Biochemist: The target is a DUF86 domain-containing protein: MTEYTSSNRIVGTLIQIKEAIKQLQDWNRDVQVVDDYYSTPEGMKNLAASCMLIEAIGEGVKQIDRLTQSRLLIERPEIPWQDVIGIRNHIAHGYFNIDGDIVLDVIKNNLDDLLAAIEYFIAKF

The starting antibody Fv, numbered sequentially along each chain, is: VH: QVQLQQSGPRLVRPSQTLSLTCAISGDSITNEFSFWSWIRQSPSRGLEWLGRTSLSVVPINDYAVSVKSRITVNPDTSRNQFTLQLNSVTPEDTALYYCARYSLGILGFDIWGQGTLVTVSS VL: QSALTQPASVSGSPGQSITISCTGTSSDVDIIDDVSWYQQHPDKAPKVLLYEATERVSGVSSRFSGSKSGNTASLTISGLQAEDQADYHCSSYANSTEIVFGGGTKLTVL

Backbone model:
Amino acid sequence: MTEYTSSNRIVGTLIQIKEAIKQLQDWNRDVQVVDDYYSTPEGMKNLAASCMLIEAIGEGVKQIDRLTQSRLLIERPEIPWQDVIGIRNHIAHGYFNIDGDIVLDVIKNNLDDLLAAIEYFIAKF
Amino acid sequence: QVQLQQSGPRLVRPSQTLSLTCAISGDSITNEFSFWSWIRQSPSRGLEWLGRTSLSVVPINDYAVSVKSRITVNPDTSRNQFTLQLNSVTPEDTALYYCARYSLGILGFDIWGQGTLVTVSS
Amino acid sequence: QSALTQPASVSGSPGQSITISCTGTSSDVDIIDDVSWYQQHPDKAPKVLLYEATERVSGVSSRFSGSKSGNTASLTISGLQAEDQADYHCSSYANSTEIVFGGGTKLTVL
């Protein structure tokens, strides 16, 4: 066990990112096509909430990169960390202009690898 | 307890390479939560971070923009030490040079070497 | 010019409180979130006092405290004592993978 009590921010943020990823996977387990987001008020609410959570994950990863000064993220180079950190630039220009195709693609194709990387980082502490 | 011991010449001629060594005891240069750093201090510029190295799974070297074209920080795992090389020095490189451990646990320099005053002059 | 700005000097009398500021540029609002503070007596290496803007290193007197507001981190020394006379430096991680230091503040105890 490390004696880095001051690193609680790093571990805490990593755990928040992990929980956000798991929640995002759970909220979207039944979403198959982008129209599932647009066809009901519940789908549109889910899209907006999912977008906010994806942005929060990006901000959390940015904070981890800052707190570790890139020392940690570079250990998992298979993840496109610059894209993760800048994710808001890829999915929205505001709350009323969300690209649901990108949101669905992120959820279906990227979260498993990201989760594995985050769990690897948590295990180092 | 962790200690950093500096060594190297105190007088360097203009256009030559300044070379300093920092030996680590009580910790490993491969500590995954530390960067091994060089900082200098002068009356005109105060404390000035020059660069750092970190070794673990993936080596990292970062250098200040102001010296990036002239600096190298080299780790030596077999001797548990790291070096500063600063090429093409001028009298403006005259300063008190410190090595220091940067701890990711506090985001700060928690262990410093004793300092080496280096004069660059003809 | 440093991305962190400190006053060149401050002074106070024994028993008083003094505050040393460390102000980042307006374009890097996160720079002060992880400021560390160092005390440096003459002819000595700096010694870390505070980290993460507000957290005290183990063994550092509770007379030293840190705060942040807007784009400024502050070091406050209460109950000022003669041995507090030293140079004080702030430092943080800049956006460009560099560590930066403020210009330093000379504290004089009158």

Structural biologist: All structures and binding effects here are computed, and only experiments could confirm them.

Biochemist: What does the light-chain replacement L:I99R, in CDR-L3, do?

Structural biologist: Computed binding holds level, so the parent, our best design so far, stays. Both isoleucine and arginine only graze the target's Gln69. Elsewhere, heavy-chain H:Tyr102 loses its hydrogen bond to Gln69, L:Tyr93 its packing there, and L:Asp30 its backbone bond to the target's Arg66, at no evident cost.

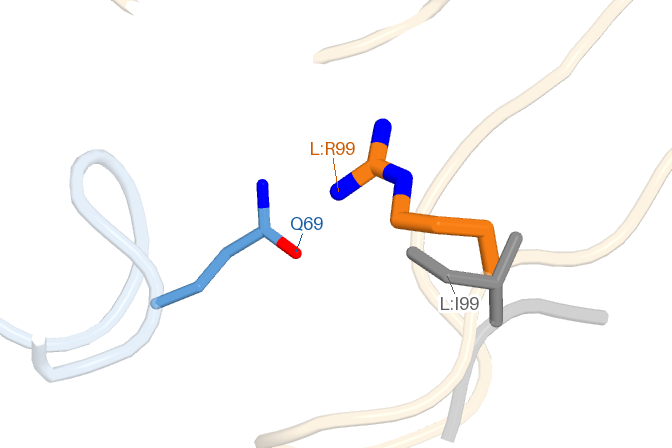
L:I99R beside target Gln69, with the old side chain gray, the new one orange and target residues blue. Here and below, any dashes link polar atoms that lie close in one sampled model; only those that persist from model to model count as bonds in the text.

Biochemist: So unprefixed residues are the target's. What about H:Y102Q + H:G105S + L:Y93N?

Structural biologist: Computed binding goes down. In the parent's third CDRs, both tyrosines lie against Gln69, H:Tyr102 also hydrogen-bonds to it, and the H:Gly105 backbone bonds to Ser6. The variant cannot be placed reliably. Removing two rings around Gln69 may hurt, but the replacements are not separated.

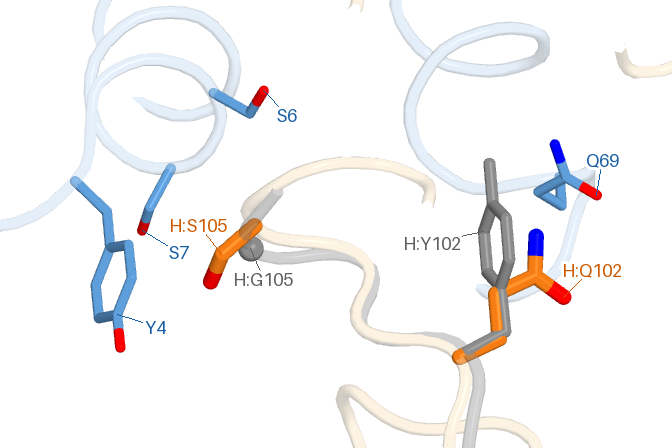
H:G105S and H:Y102Q with target Tyr4, Ser6, Ser7 and Gln69.

Biochemist: And H:I106R, in CDR-H3?

Structural biologist: There is little change in computed binding, and the parent stays. Isoleucine only brushes Ser6, whereas the longer arginine rests against Thr5 and Ser6, and L:Glu52 gains a hydrogen bond to Ser7. Lost packing of H:Arg52 on Gln69 and H:Leu107 on Leu67 may offset that.

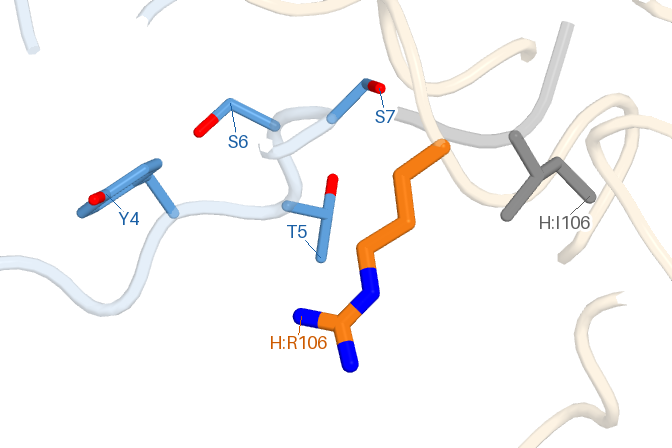
H:I106R with target Tyr4, Thr5, Ser6 and Ser7.

Biochemist: How does H:S54E + H:V58Y + L:I31D fare?

Structural biologist: Computed binding drops sharply. In the parent's CDR-H2, H:Ser54 hydrogen-bonds to Arg71 and H:Val58 sits against Ile74, while L:Ile31 in CDR-L1 skims Arg66. No dependable complex emerges for the variant. Acids near arginines look attractive, but the larger CDR-H2 side chains might crowd the Arg71 helix. No single replacement can be blamed.

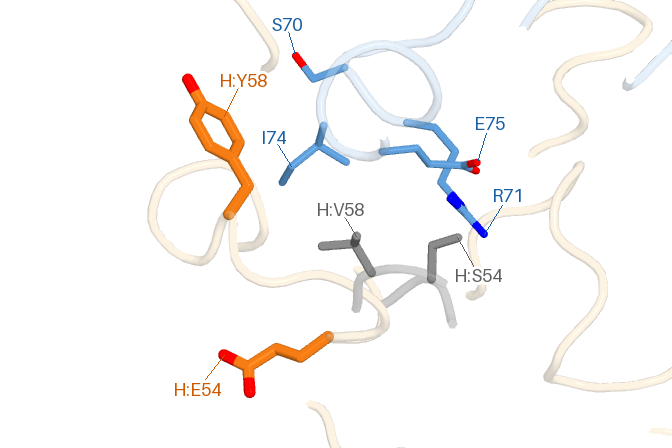
H:V58Y and H:S54E laid onto the parent's pose, with target Ser70, Arg71, Ile74 and Glu75.

Biochemist: What happens with H:F35L + H:R52S + L:Y51R?

Structural biologist: This step also sends computed binding far down. The parent sets H:Phe35 of CDR-H1 against Arg71, H:Arg52 of CDR-H2 against Gln69, and framework L:Tyr51 against Ser6. The variant's placement is uncertain, so its contacts are unknown. Losing either ring or the long arginine could matter.

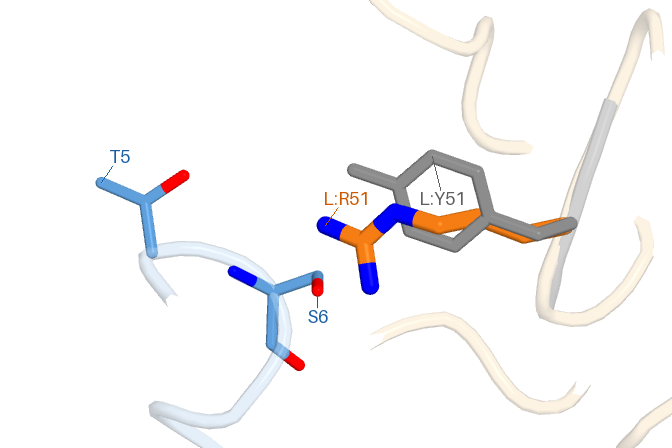
L:Y51R laid onto the parent's pose, with target Thr5 and Ser6.

Biochemist: And H:R52S alone?

Structural biologist: Computed binding falls steeply, so the starting design remains the parent. The arginine both hydrogen-bonds to Gln69 and lies against it. Serine is probably too short for either job, though there is no trustworthy pose to check. This replacement could by itself account for the previous drop.

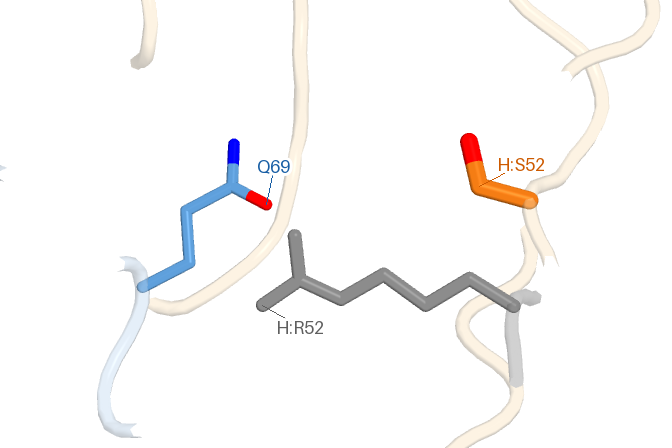
H:R52S with target Gln69.

Biochemist: What does L:T97K do in CDR-L3?

Structural biologist: Computed binding goes up, making this the new parent. Threonine has no consistent target contact, while lysine just reaches Asp65 and Ser70, and H:Leu107 gains packing on Ser6. A long, positive side chain near Asp65 plausibly helps, although no salt bridge appears.

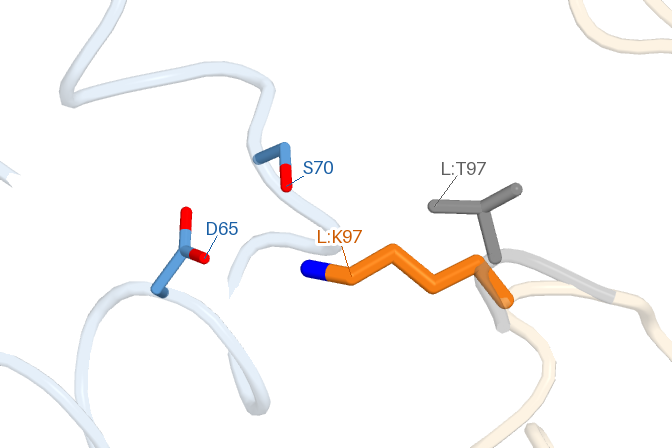
L:T97K with target Asp65 and Ser70.

Biochemist: How does L:I99R behave on this parent?

Structural biologist: Here computed binding goes down, so isoleucine stays. Either residue still only grazes Gln69. H:Phe33 gains packing on Lys124, but L:Glu52 loses its hydrogen bonds to Ser6, and L:Tyr93 its backbone bond to Arg66. The cost seems indirect, and shows that a neutral replacement need not stay neutral on another parent.

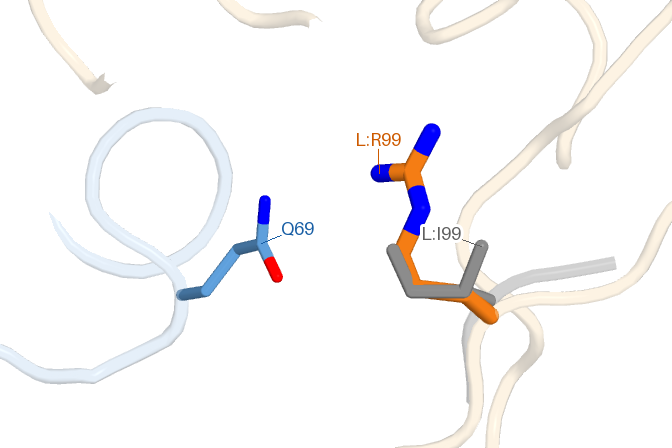
L:I99R with target Gln69.

Biochemist: What about H:S56G, in CDR-H2?

Structural biologist: It raises computed binding and is carried forward. Serine's hydrogen bond to Arg71 disappears, leaving glycine hardly in contact, and H:Phe35 stops packing there. However, the backbones of H:Ser54 and H:Val58 now bond to Arg71, and L:Ile31 settles against Arg66. Glycine's conformational freedom may let the loop fit around Arg71 better.

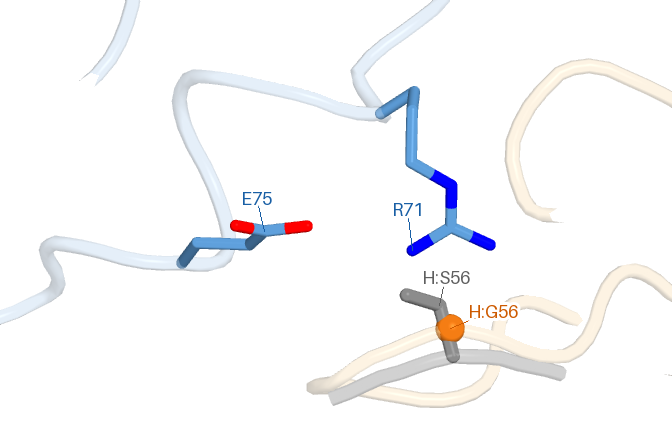
H:S56G with target Arg71 and Glu75.

Biochemist: And H:I60Y + H:L107T + L:I31T?

Structural biologist: Computed binding goes down, and the parent stands. In CDR-H2, H:Ile60 lies against Arg71 and Ile74; tyrosine instead meets Ser70 and Ile74 and hydrogen-bonds to the Gln69 backbone. H:Thr107 gives up leucine's packing on Ser6 and Leu67, and L:Thr31 loses isoleucine's hold on Arg66. Backbone bonds from H:Glu32 and H:Ser54 to Arg71 also vanish. Together, these losses probably outweigh the gains.

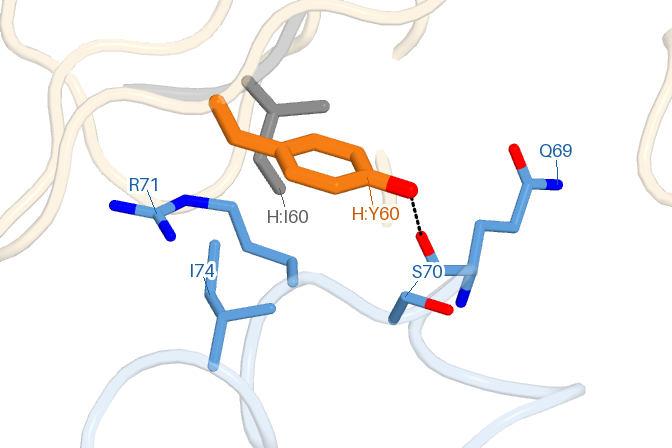
H:I60Y with target Gln69, Ser70, Arg71 and Ile74.

Biochemist: What comes of H:L107I + L:I31Q + L:E52S?

Structural biologist: Computed binding is about the same, so none is kept. H:Ile107 only skims Ser7 and Leu67. In CDR-L2, L:Glu52 hydrogen-bonds to Ser6 and forms a salt bridge with Arg9, whereas serine offers a hydrogen bond and packing to Arg9 alone. L:Gln31 stays against Arg66 and bonds through its side chain instead of its backbone, perhaps compensating.

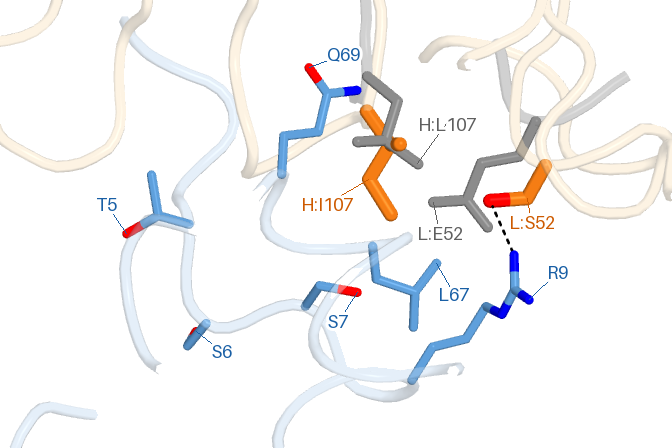
L:E52S and H:L107I with target Ser6, Ser7, Arg9 and Leu67.

Biochemist: How about H:F33I, in CDR-H1?

Structural biologist: That leaves computed binding essentially unchanged, and phenylalanine stays. It rests on Phe125, while isoleucine meets both Lys124 and Phe125. The pose shifts, with H:Phe35 gaining packing on Gln69 and Arg71 and H:Glu32 losing its backbone bond to Arg71. Either hydrophobic side chain seems to serve.

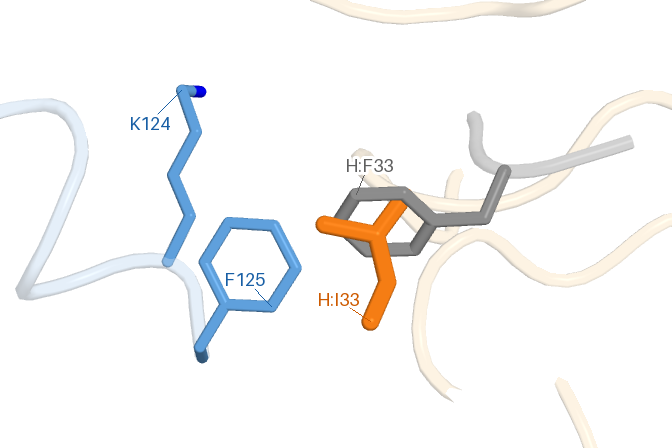
H:F33I with target Lys124 and Phe125.

Biochemist: What does H:Y102E do?

Structural biologist: Computed binding goes a long way down, so tyrosine is retained. Its ring lies against Gln69 and its hydroxyl makes a hydrogen bond there, while glutamate scarcely reaches. L:Ile31 also loses its packing on Arg66. With the earlier step containing H:Y102Q, this suggests that a smaller polar side chain cannot stand in for the ring.

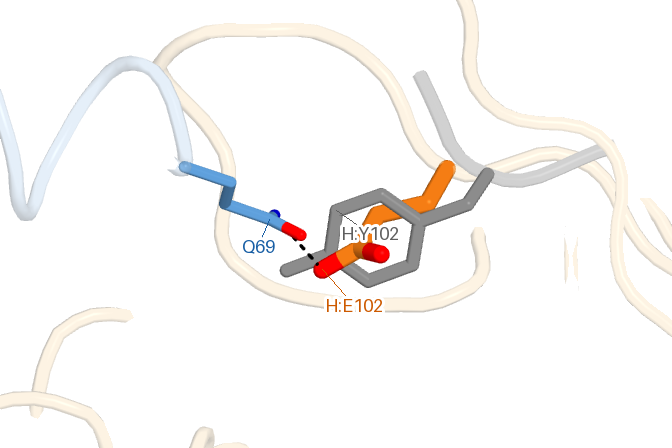
H:Y102E with target Gln69.

Biochemist: And H:S34A + H:L55Y + H:G56S?

Structural biologist: This step lowers computed binding and is dropped. Neither H:Ser34 nor its alanine replacement makes steady contact, and H:Tyr55 loses leucine's faint touch on Arg71. The restored H:Ser56 bonds to the Arg71 backbone and meets Ile74. The pose shifts: Arg71 gains a salt bridge with H:Asp62 but approaches the positive H:Arg52 and loses its bonds to the H:Glu32, H:Ser54 and H:Val58 backbones. That fits a preference for glycine without isolating it.

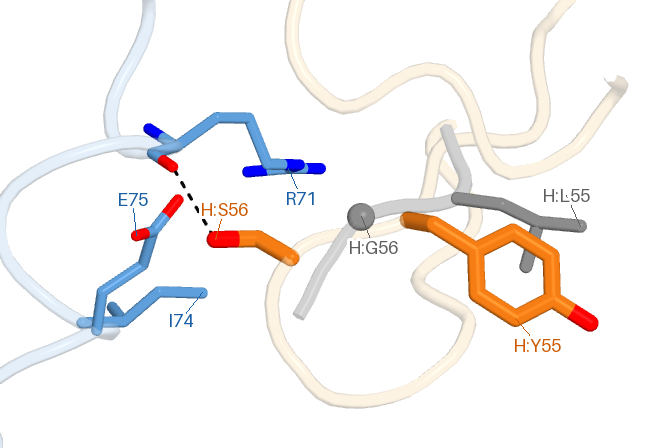
H:G56S and H:L55Y with target Arg71, Ile74 and Glu75.

Biochemist: What happens with H:V57K + H:G105D + L:D34T?

Structural biologist: Computed binding goes up, and all three are kept. H:Lys57 lies against Glu75 as valine does, adding a complementary charge but no salt bridge. H:Asp105 keeps a backbone bond to Ser6 and adds a hydrogen bond to Ser7. L:Asp34's salt bridge with Arg66 goes, and threonine makes no steady contact, but L:Asp33 now pairs with Arg9 and L:Tyr51 engages Tyr4. A closer fit to the target's N-terminal stretch may explain the gain, which belongs to the set.

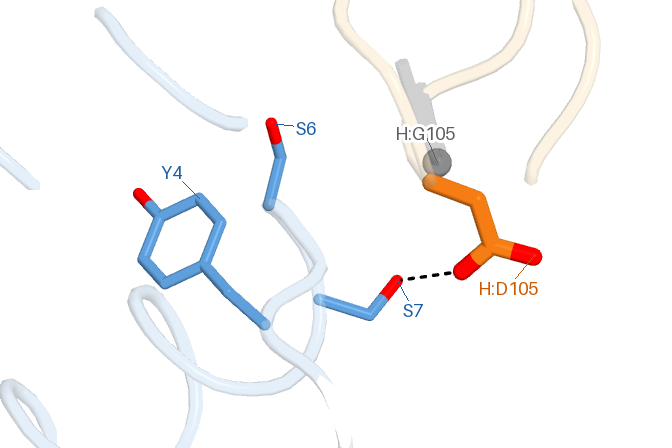
H:G105D with target Tyr4, Ser6 and Ser7.

Biochemist: Which design comes out best overall?

Structural biologist: The one carrying H:S56G + H:V57K + H:G105D + L:D34T + L:T97K. Its computed binding is far above the start's, and its interface is confidently predicted: VH: QVQLQQSGPRLVRPSQTLSLTCAISGDSITNEFSFWSWIRQSPSRGLEWLGRTSLGKVPINDYAVSVKSRITVNPDTSRNQFTLQLNSVTPEDTALYYCARYSLDILGFDIWGQGTLVTVSS VL: QSALTQPASVSGSPGQSITISCTGTSSDVDIIDTVSWYQQHPDKAPKVLLYEATERVSGVSSRFSGSKSGNTASLTISGLQAEDQADYHCSSYANSKEIVFGGGTKLTVL

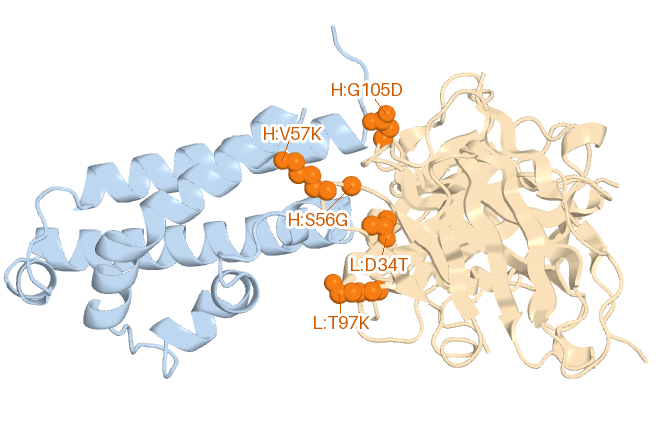
The final complex, with the target pale blue, the binder pale orange and side chains that differ from the start as orange spheres.

Biochemist: What does this target want from a binder?

Structural biologist: The predictions most clearly favor long or aromatic side chains that both cover Gln69 and hydrogen-bond to it, namely H:Arg52 and H:Tyr102. Around Arg71 they favor H:Gly56, with neighboring backbones supplying hydrogen bonds, and near Asp65 and Ser70 they favor L:Lys97, which ultimately bonds to Ser70.

The best model also places aliphatic H:Val58 and H:Ile60 on Ile74, H:Leu107 on Leu67, and a hydrophobic residue, H:Phe33, on Phe125. Acidic L:Asp33 and L:Glu52 meet Arg9, H:Asp105 meets Ser6 and Ser7, and H:Lys57 faces Glu75, though their individual contributions are unresolved.

The predictions argue against shortening H:Arg52, making H:Tyr102 acidic, or combining L:Arg99 with L:Lys97. More tentatively, they disfavor tyrosine in place of H:Leu55, H:Val58 or H:Ile60, and changes that cost CDR-H2 its backbone bonds to Arg71.